Designing a nanobody against an Aha1-like domain

A tryptophan on one of the target's helices stands out at this site, alongside an aromatic cluster and loops rich in charged residues. The target is an Activator of Hsp90 ATPase homologue 1/2-like C-terminal domain-containing protein from Nitrososphaeraceae, and the binder is a nanobody of 119 residues.

Target sequence: MIDKDYDIIKKDIVINASVDKVFSALIDPEQLTQWFPNVATIEPRVGGKIFFRFSKEVTKEKKAHDVIGTIINIIPNKELSHTWNFTTKPDYSKETIVTWRLDQIDKDKTKLTLVHSGFTNADRLQYDEHNEGWDWYVKRLENFVETDVNGSNE

Starting nanobody: QVQLVESGGGLVQAGGSLRLSCGASGTTFEPPTMGWYRQASGKQRELVASITYFGKTNYADSVKGRFTISRDNAKNTVYLQMNSLKPEDTAVYYCKAIFFGGFSKTEYWGQGTQVTVSS

Co-folded model of the target and the binder:
């Protein structure tokens, strides 16, 4: 039996924006908070720390969900890789890794590849929620960089 | 607590029109997807129309060209314009909203509003 990418989430999308605009949206806290977490801090270097806060005012815990991470690799306009640990969700694995890779198709088109790895067989709920959640957040990133990289919505 | 409140249902003659509204309250987050489902007496609940935050729509074949879904993201409100209504459109219409709060998926349903199309 071949079990390729069984515990890996992979998303590919073509974004109609330059690679520098897409990469900036991944590392600039002021841009991050427009499509991704509600609060973001990031030290953009290998070993740098990431803190993301996702507010869920809707119902259950009535508390924010926090993610911490450490940057493993950062290559401007090409790659960002970091650890991913939800400190406020006790059943989630603490050893997953998110990798963002950008490939320039042309000056105004970028292929974005997201890989989220390190899930174990016990992480089925975490995997399923992230698989669907990444569809949502990657579409938000696409919309953000295609419609308003210069400020207000057009 | 998130609440979905439907309005706009009622009795209408065949060929008529109705406009349903559904507002999401109890949240400042925008739902990624909102939609309308319907359930006729003795049948299973079926999708009528859905719309994503960014405006991508999906329709059941039976309503294409007659029904139009739209949303106002600032108000977290979804609308269903129903034109050229037929007796077979008679059903309870339910609003649905899907939220992601930091990768946690939650689905909410309204209580439903009756649409009755008389011949």
């Amino acid at each position: 039996m071949i079990d390729k990418d069984y515990d890996i989430i992979k998303k590919d999308i073509v974004i109609n924006a330059s690679v520098d605009k897409v990469f900036s949206a991944l590392i600039d806290p002021e841009q991050l908070t427009q499509w991704f977490p509600n609060v973001a801090t990031i030290e953009p270097r290998v070993g740098g720390k990431i803190f993301f806060r996702f507010s869920k005012e809707v119902t259950k815990e009535k508390k924010a969900h926090d993610v911490i991470g450490t940057i493993i690799n950062i290559i401007p306009n090409k790659e960002l890789s970091h650890t991913w640990n939800f400190t406020t969700k006790p059943d989630y694995s603490k050893e997953t890794i998110v990798t963002w890779r950008l490939d320039q198709i042309d000056k105004d088109k970028t292929k974005l590849t997201l890989v989220h790895s390190g899930f174990t067989n016990a992480d089925r709920l975490q995997y399923d929620e992230h698989n669907e959640g990444w569809d949502w957040y990657v579409k938000r990133l696409e919309n953000f960089v295609e419609t308003d990289v210069n400020g207000s919505n057009e | 607590q998130v609440q979905l409140v439907e309005s706009g249902g009622g009795l209408v003659q065949a060929g008529g029109s109705l406009r349903l509204s559904c507002g999401a309250s109890g949240t400042t987050f925008e739902p990624p997807t909102m939609g309308w489902y319907r359930q006729a007496s003795g049948k299973q609940r079926e999708l009528v129309a859905s719309i994503t935050y960014f405006g991508k729509t999906n329709y059941a074949d039976s309503v294409k060209g007659r029904f139009t879904i739209s949303r106002d993201n600032a108000k977290n409100t979804v609308y269903l314009q129903m034109n050229s209504l037929k007796p077979e459109d008679t059903a309870v219409y339910y609003c649905k909203a899907i939220f992601f709060g930091g990768f946690s998926k939650t689905e909410y349903w309204g209580q439903g509003t009756q649409v009755t199309v008389s011949s």

All structures here are predictions, and the effects on binding are calculated from them, not measured. Residues are numbered sequentially along each chain, without an antibody numbering scheme.

That tryptophan is the target's W136, touched at the start by binder P32 in CDR1 and F100 in CDR3. Binder F29 in CDR1 rests on target V58, while CDR3 also brings G102 and F103 to the interface. Substitutions always refer to the binder. Each variant is compared with the working design, the best so far, which begins as the starting nanobody.

1. What does F100Y/F103G do in CDR3? The variant ranks far lower and has no reliable pose. In the working design, F100 lies against the target's E132, G133 and W136, and F103 sits among its F36, F54, W84, F86, H130, G133, W134 and Y137. Glycine would leave that largely aromatic pocket empty, a plausible cause, although the added hydroxyl at 100 could also contribute.

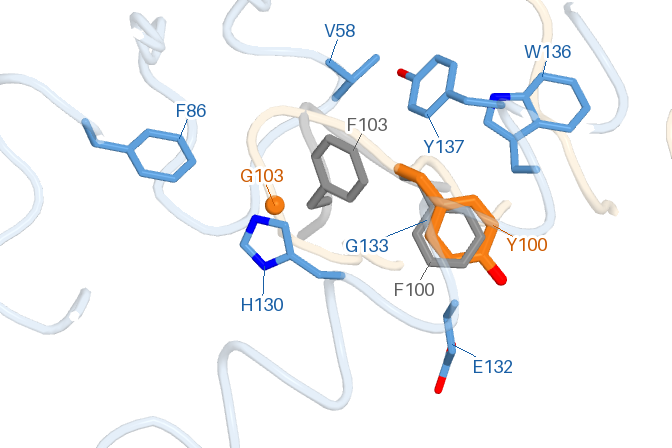
F100Y/F103G near target F86, H130, W136 and Y137, with old side chains in gray, new ones in orange and target residues in blue. Only one of the repeated predictions is pictured each time, with dashes for its possible hydrogen bonds; the discussion ignores those that don't recur across predictions.

2. How does F100W fare alone? The ranking is essentially unchanged, so the working design stays. Tryptophan keeps the contacts with target E132, G133 and W136 and adds a backbone hydrogen bond to Y137, while binder F103 loses touch with target F54. This helix face apparently has room for a larger ring.

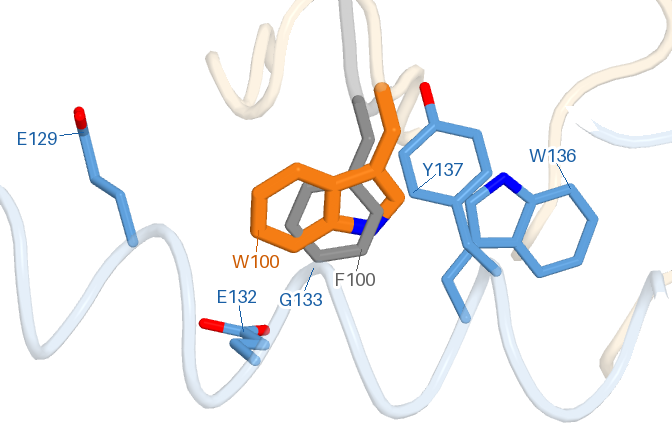
F100W beside target E129, E132, G133, W136 and Y137.

3. What follows from T28E in CDR1 with G102T in CDR3? Binding is predicted to weaken, and the complex cannot be placed with confidence. Binder T28 has no steady contact, whereas G102 forms a backbone hydrogen bond to target K89. A branched threonine might strain a turn that glycine permits, but the new charge at 28 cannot be excluded.

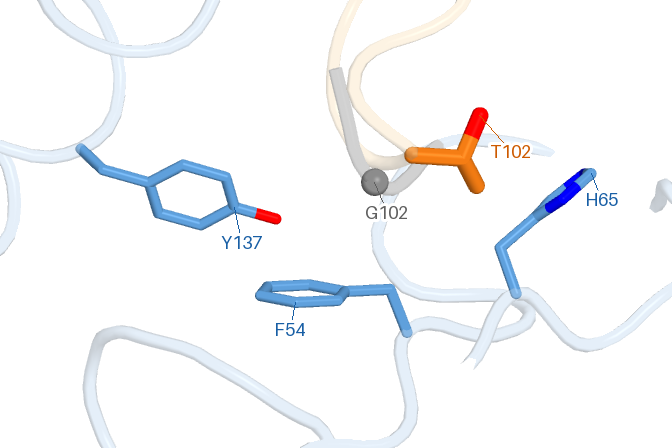
G102T with target F54, H65 and Y137.

4. What happens with F103I? The calculation strongly disfavors it and finds no dependable pose. Isoleucine is hydrophobic, but it is shorter than phenylalanine and branches next to the backbone. The pocket around the target's F36, W134 and Y137 therefore seems to select for shape as well as nonpolar character.

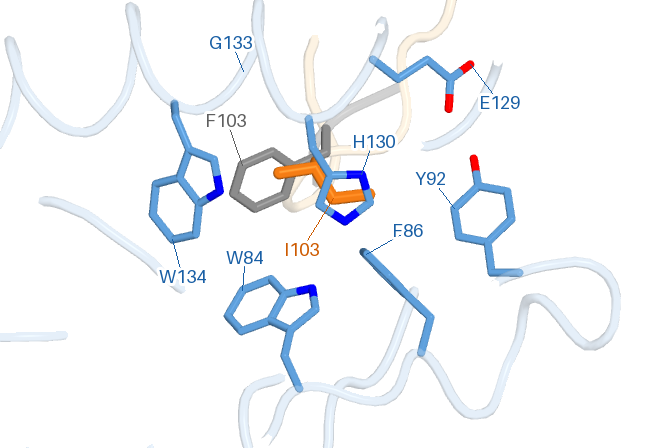
F103I among target W84, F86, H130 and W134.

5. How does F100R/F103L compare? It ranks much worse, again without a trustworthy pose. Arginine puts a charge where a ring lay against target G133 and W136, and leucine offers the aromatic pocket a shorter, forked side chain. Either could be responsible, and this variant cannot separate them.

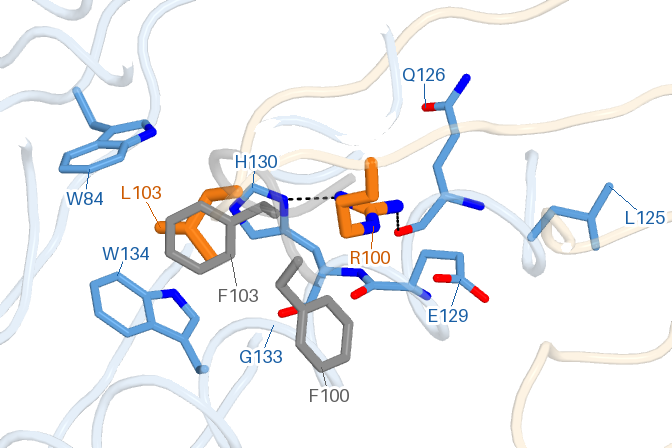
F100R/F103L near target W84, E129, H130 and W134.

6. What is the effect of G101F/Y108R, both in CDR3? The variant ranks level with the working design and is not kept. Neither original residue has a steady contact, nor does R108, but F101 reaches the target's F54, S55, K56, K63, A64 and H65. The pose shifts, separating binder P32 from target W136 and binder F103 from target F54, so the gains and losses may cancel.

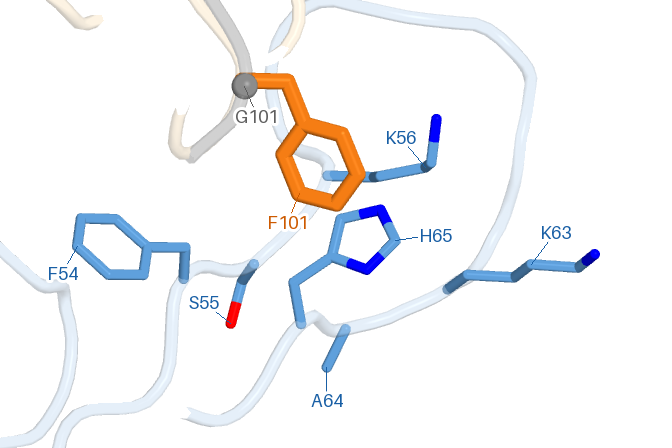
G101F beside target F54, S55, K56, K63, A64 and H65.

7. What comes of pairing Y53F in CDR2 with F103Y? Predicted binding is far weaker, and the pose is uncertain. One hydroxyl leaves binder position 53, which has no steady contact here, and another is added to the ring that occupies the target's pocket. The second is the likelier problem, since burying a polar group is costly, but the pair does not prove it.

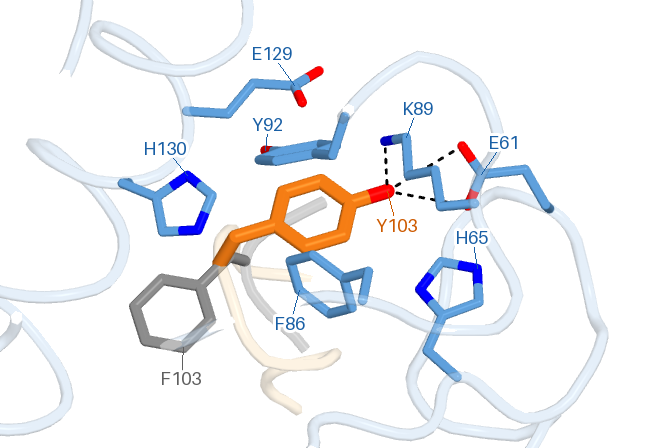
F103Y with target H65, F86, K89, Y92 and H130.

8. And F103N by itself? This variant ranks far lower, with no convincing placement on the target. Asparagine is small and polar. It would probably underfill the space among target F36, W84 and W134 and give up water without finding good hydrogen-bond partners.

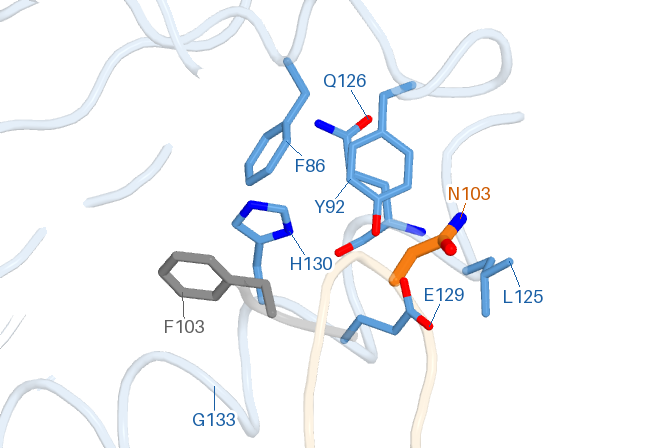
F103N laid onto the earlier design's pose, near target F86, Y92, E129 and H130.

9. What does S104V do at the next CDR3 position? It is predicted to bind more tightly and becomes the working design. Serine only grazes the target's K89 and E129, whereas valine settles against H65 and K89. Its extra nonpolar surface plausibly suits the histidine ring and the lysine's hydrocarbon stem. The gain comes even though binder F103 loses contact with target F54.

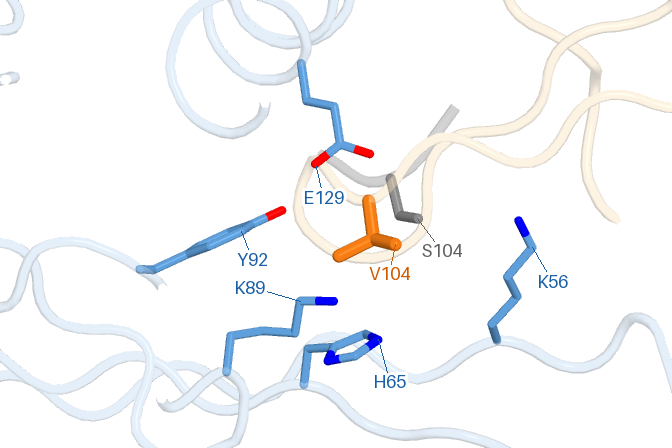
S104V near target H65, K89, Y92 and E129.

10. With V104 in place, how does F100W rank? It comes out about even and is left aside. Tryptophan extends the patch from target E132, G133 and W136 to include E129 and Y137. A broader footprint evidently does not guarantee a better prediction.

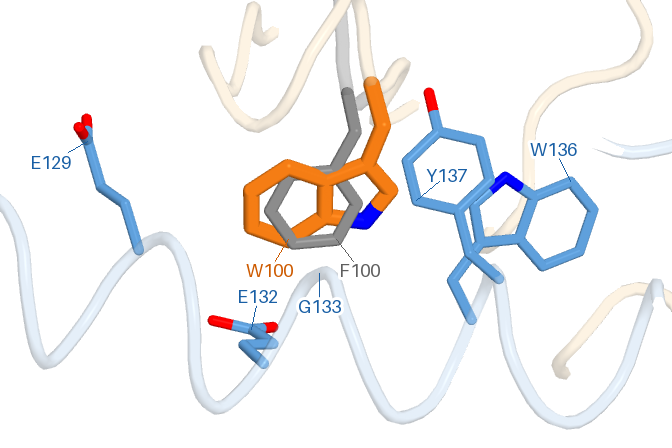
F100W against target E129, E132, G133, W136 and Y137.

11. What does F103Y do without a second substitution? The calculation heavily disfavors it, and no reliable pose emerges. Phenylalanine is surrounded by the target's F36, W84, F86, H130, G133, W134 and Y137, and one added hydroxyl is enough to upset the prediction. The pocket probably lacks space or a polar partner for it, which could also account for variant 7.

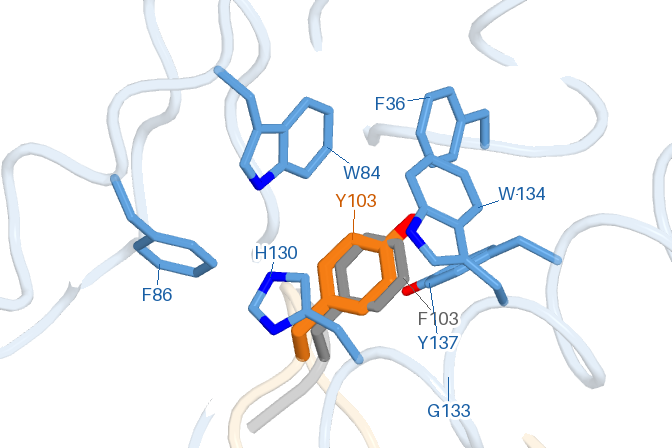
F103Y among target F36, W84, F86, H130, W134 and Y137.

12. How does Y53S in CDR2 affect the design? It makes no real difference to the ranking, and tyrosine stays. In the current pose binder Y53 leans on target W136, which serine scarcely reaches. Meanwhile, binder Y108 gains a hydrogen bond to the backbone of target V58. Either the ring contact contributes little or the new bond offsets its loss.

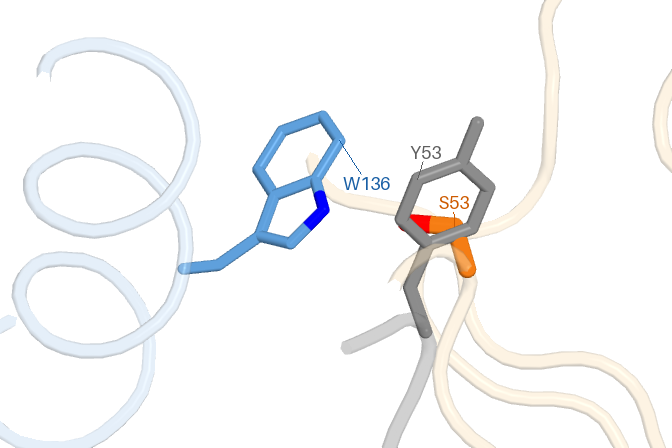
Y53S beside target W136.

13. What about T106Y, farther along CDR3? This substitution is predicted to strengthen binding and is carried forward with V104. Threonine has no steady contact, but tyrosine lies along the target's T59, K60 and E61 and hydrogen-bonds to E61 and H65. Its reach seems to suit this polar loop, providing both a flat surface and a hydroxyl with partners nearby.

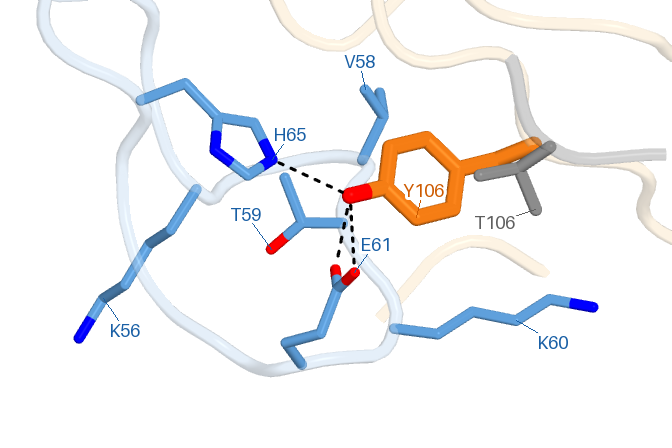
T106Y with target V58, T59, K60, E61 and H65.

14. What results from F29Q in CDR1 with F103M? The pair ranks higher, and both join the working design. F29 touches target N38, S55, E57 and V58; glutamine keeps V58 and makes a hydrogen bond to S55 and a backbone one to E57. Methionine retains the pocket contacts except target W84, perhaps because its unbranched, nonpolar chain can bend to fit. Binder F100, V104 and K105 also gain contacts with target Y137, F86 and E129, respectively. Neither substitution can be credited alone.

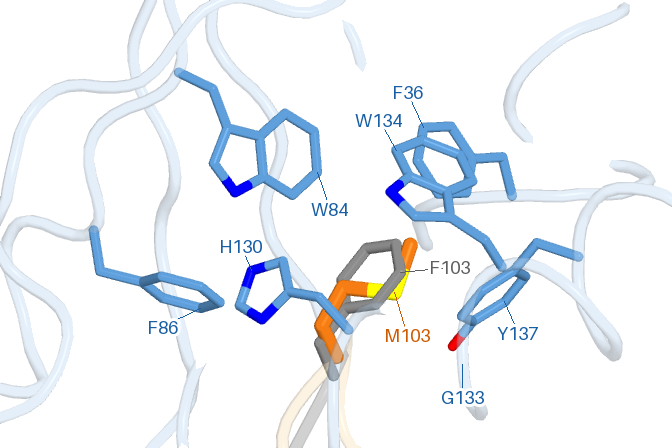
F103M among target F36, W84, F86, H130, W134 and Y137.

15. How does P32A in CDR1 combine with F100W? The calculation favors the combination, which becomes the working design. Alanine touches target W136, as proline does. Tryptophan keeps target E132, G133, W136 and Y137, adding contact with E129 and a backbone hydrogen bond to Y137. Since F100W alone was neutral in earlier designs, the gain may depend on a freer CDR1 backbone or on the changed surroundings, but P32A is not tested separately.

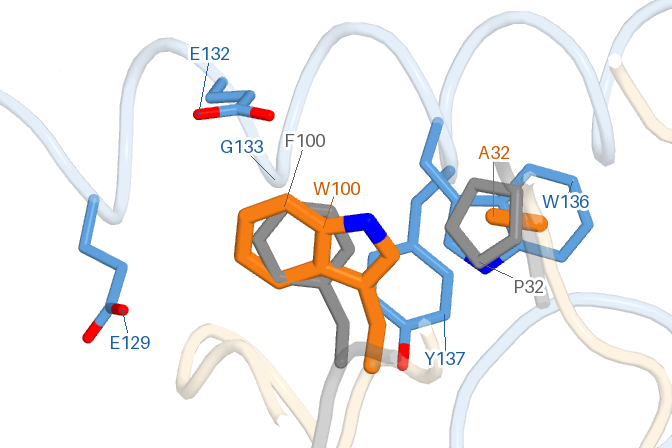
P32A/F100W with target E129, E132, G133, W136 and Y137.

16. What does V104K change? Predicted binding stays about the same, and valine is retained. Valine now contacts target H65, F86, K89 and Y92, while lysine only brushes E61, H65 and E129. Binder M103 gains target W84, but binder W100 and K105 lose their backbone hydrogen bonds to target Y137 and E129. The contacts do not explain why the ranking holds.

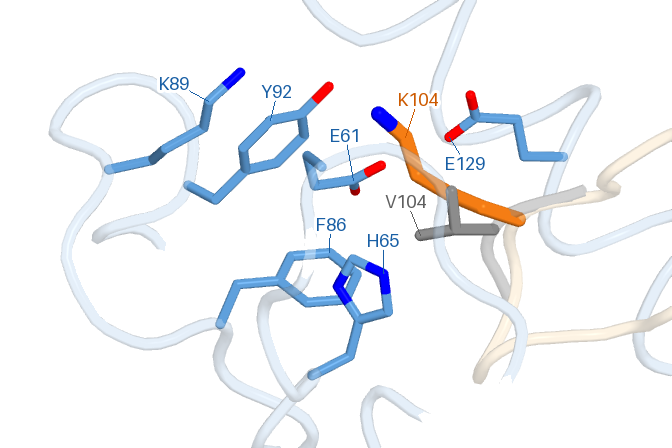
V104K near target E61, H65, F86, K89, Y92 and E129.

17. What happens when F54Y in CDR2 accompanies Y108F in CDR3? The variant ranks worse and is dropped. Binder position 54 touches target W136, K139, R140 and N143 with either ring. At 108, phenylalanine still touches target V58 but loses K60 and the hydrogen bond to the V58 backbone. That makes the missing hydroxyl the likelier cause, though neither substitution is isolated.

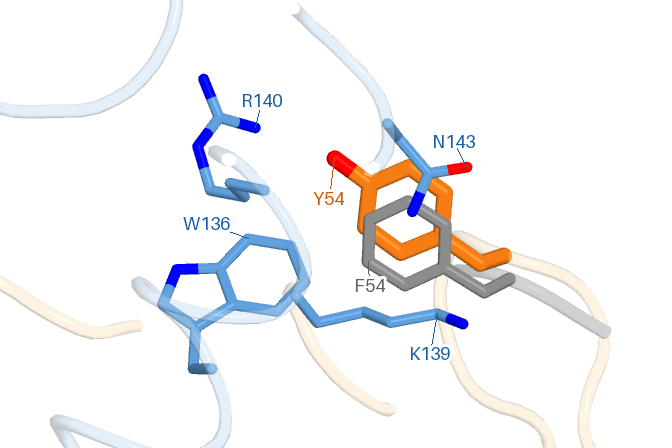
F54Y beside target W136, K139, R140 and N143.

18. How does the reversal M103F compare? The two rank about equally, so methionine remains. Both contact the target's F36, H130, G133, W134 and Y137. Phenylalanine adds W84 and F86, while binder W100 loses its backbone hydrogen bond to target Y137. The tie hints that F29Q supplied the gain in variant 14, although the surrounding sequence has since changed.

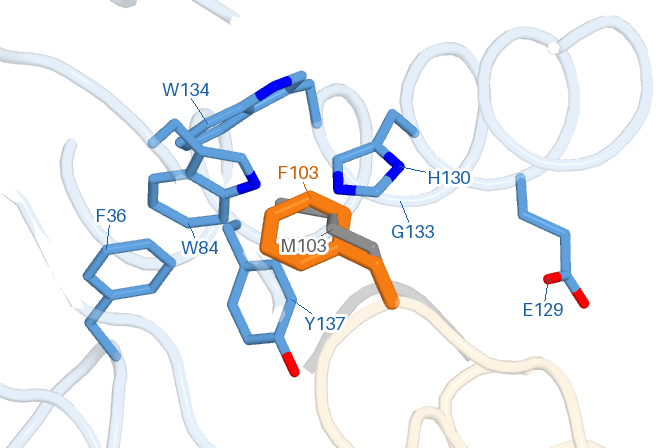
M103F among target F36, W84, H130, W134 and Y137.

The best design overall is variant 15, carrying F29Q/P32A/F100W/M103F's counterpart F103M together with S104V/T106Y. It ranks far higher than the starting nanobody, and its interface is predicted with confidence.

Final nanobody: QVQLVESGGGLVQAGGSLRLSCGASGTTQEPATMGWYRQASGKQRELVASITYFGKTNYADSVKGRFTISRDNAKNTVYLQMNSLKPEDTAVYYCKAIFWGGMVKYEYWGQGTQVTVSS

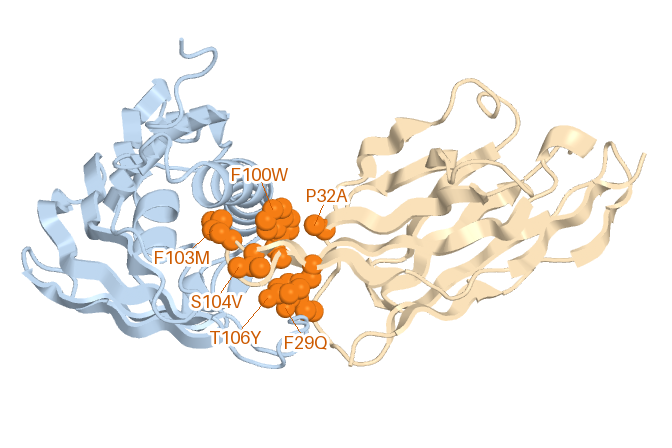
The whole final complex, with the target in pale blue, the binder in pale orange and side chains that differ from the start as orange spheres.

The predictions favor a binder anchored through CDR3, with phenylalanine or methionine at 103 in the pocket formed by target F36, H130, G133, W134 and Y137. They accept phenylalanine or tryptophan at binder 100, against the helix face bearing W136. At binder 104 they prefer valine to serine, with lysine doing about as well as valine. Binder A32, Y53 and F54 surround target W136, though the ring at 53 appears dispensable. Binder E30 and K105 form salt bridges with target R140 and E132, neither tested by substitution.

Along the target's loop from E57 to E61, the predictions favor side chains that combine surface contact with hydrogen bonding. Tyrosine at binder 106 has the clearest support, while glutamine at 29 and tyrosine at 108 rest on paired changes. They disfavor the pairs T28E/G102T and F54Y/Y108F. Above all, they argue against isoleucine, asparagine or tyrosine at binder 103, and against glycine or leucine there in the combinations tried.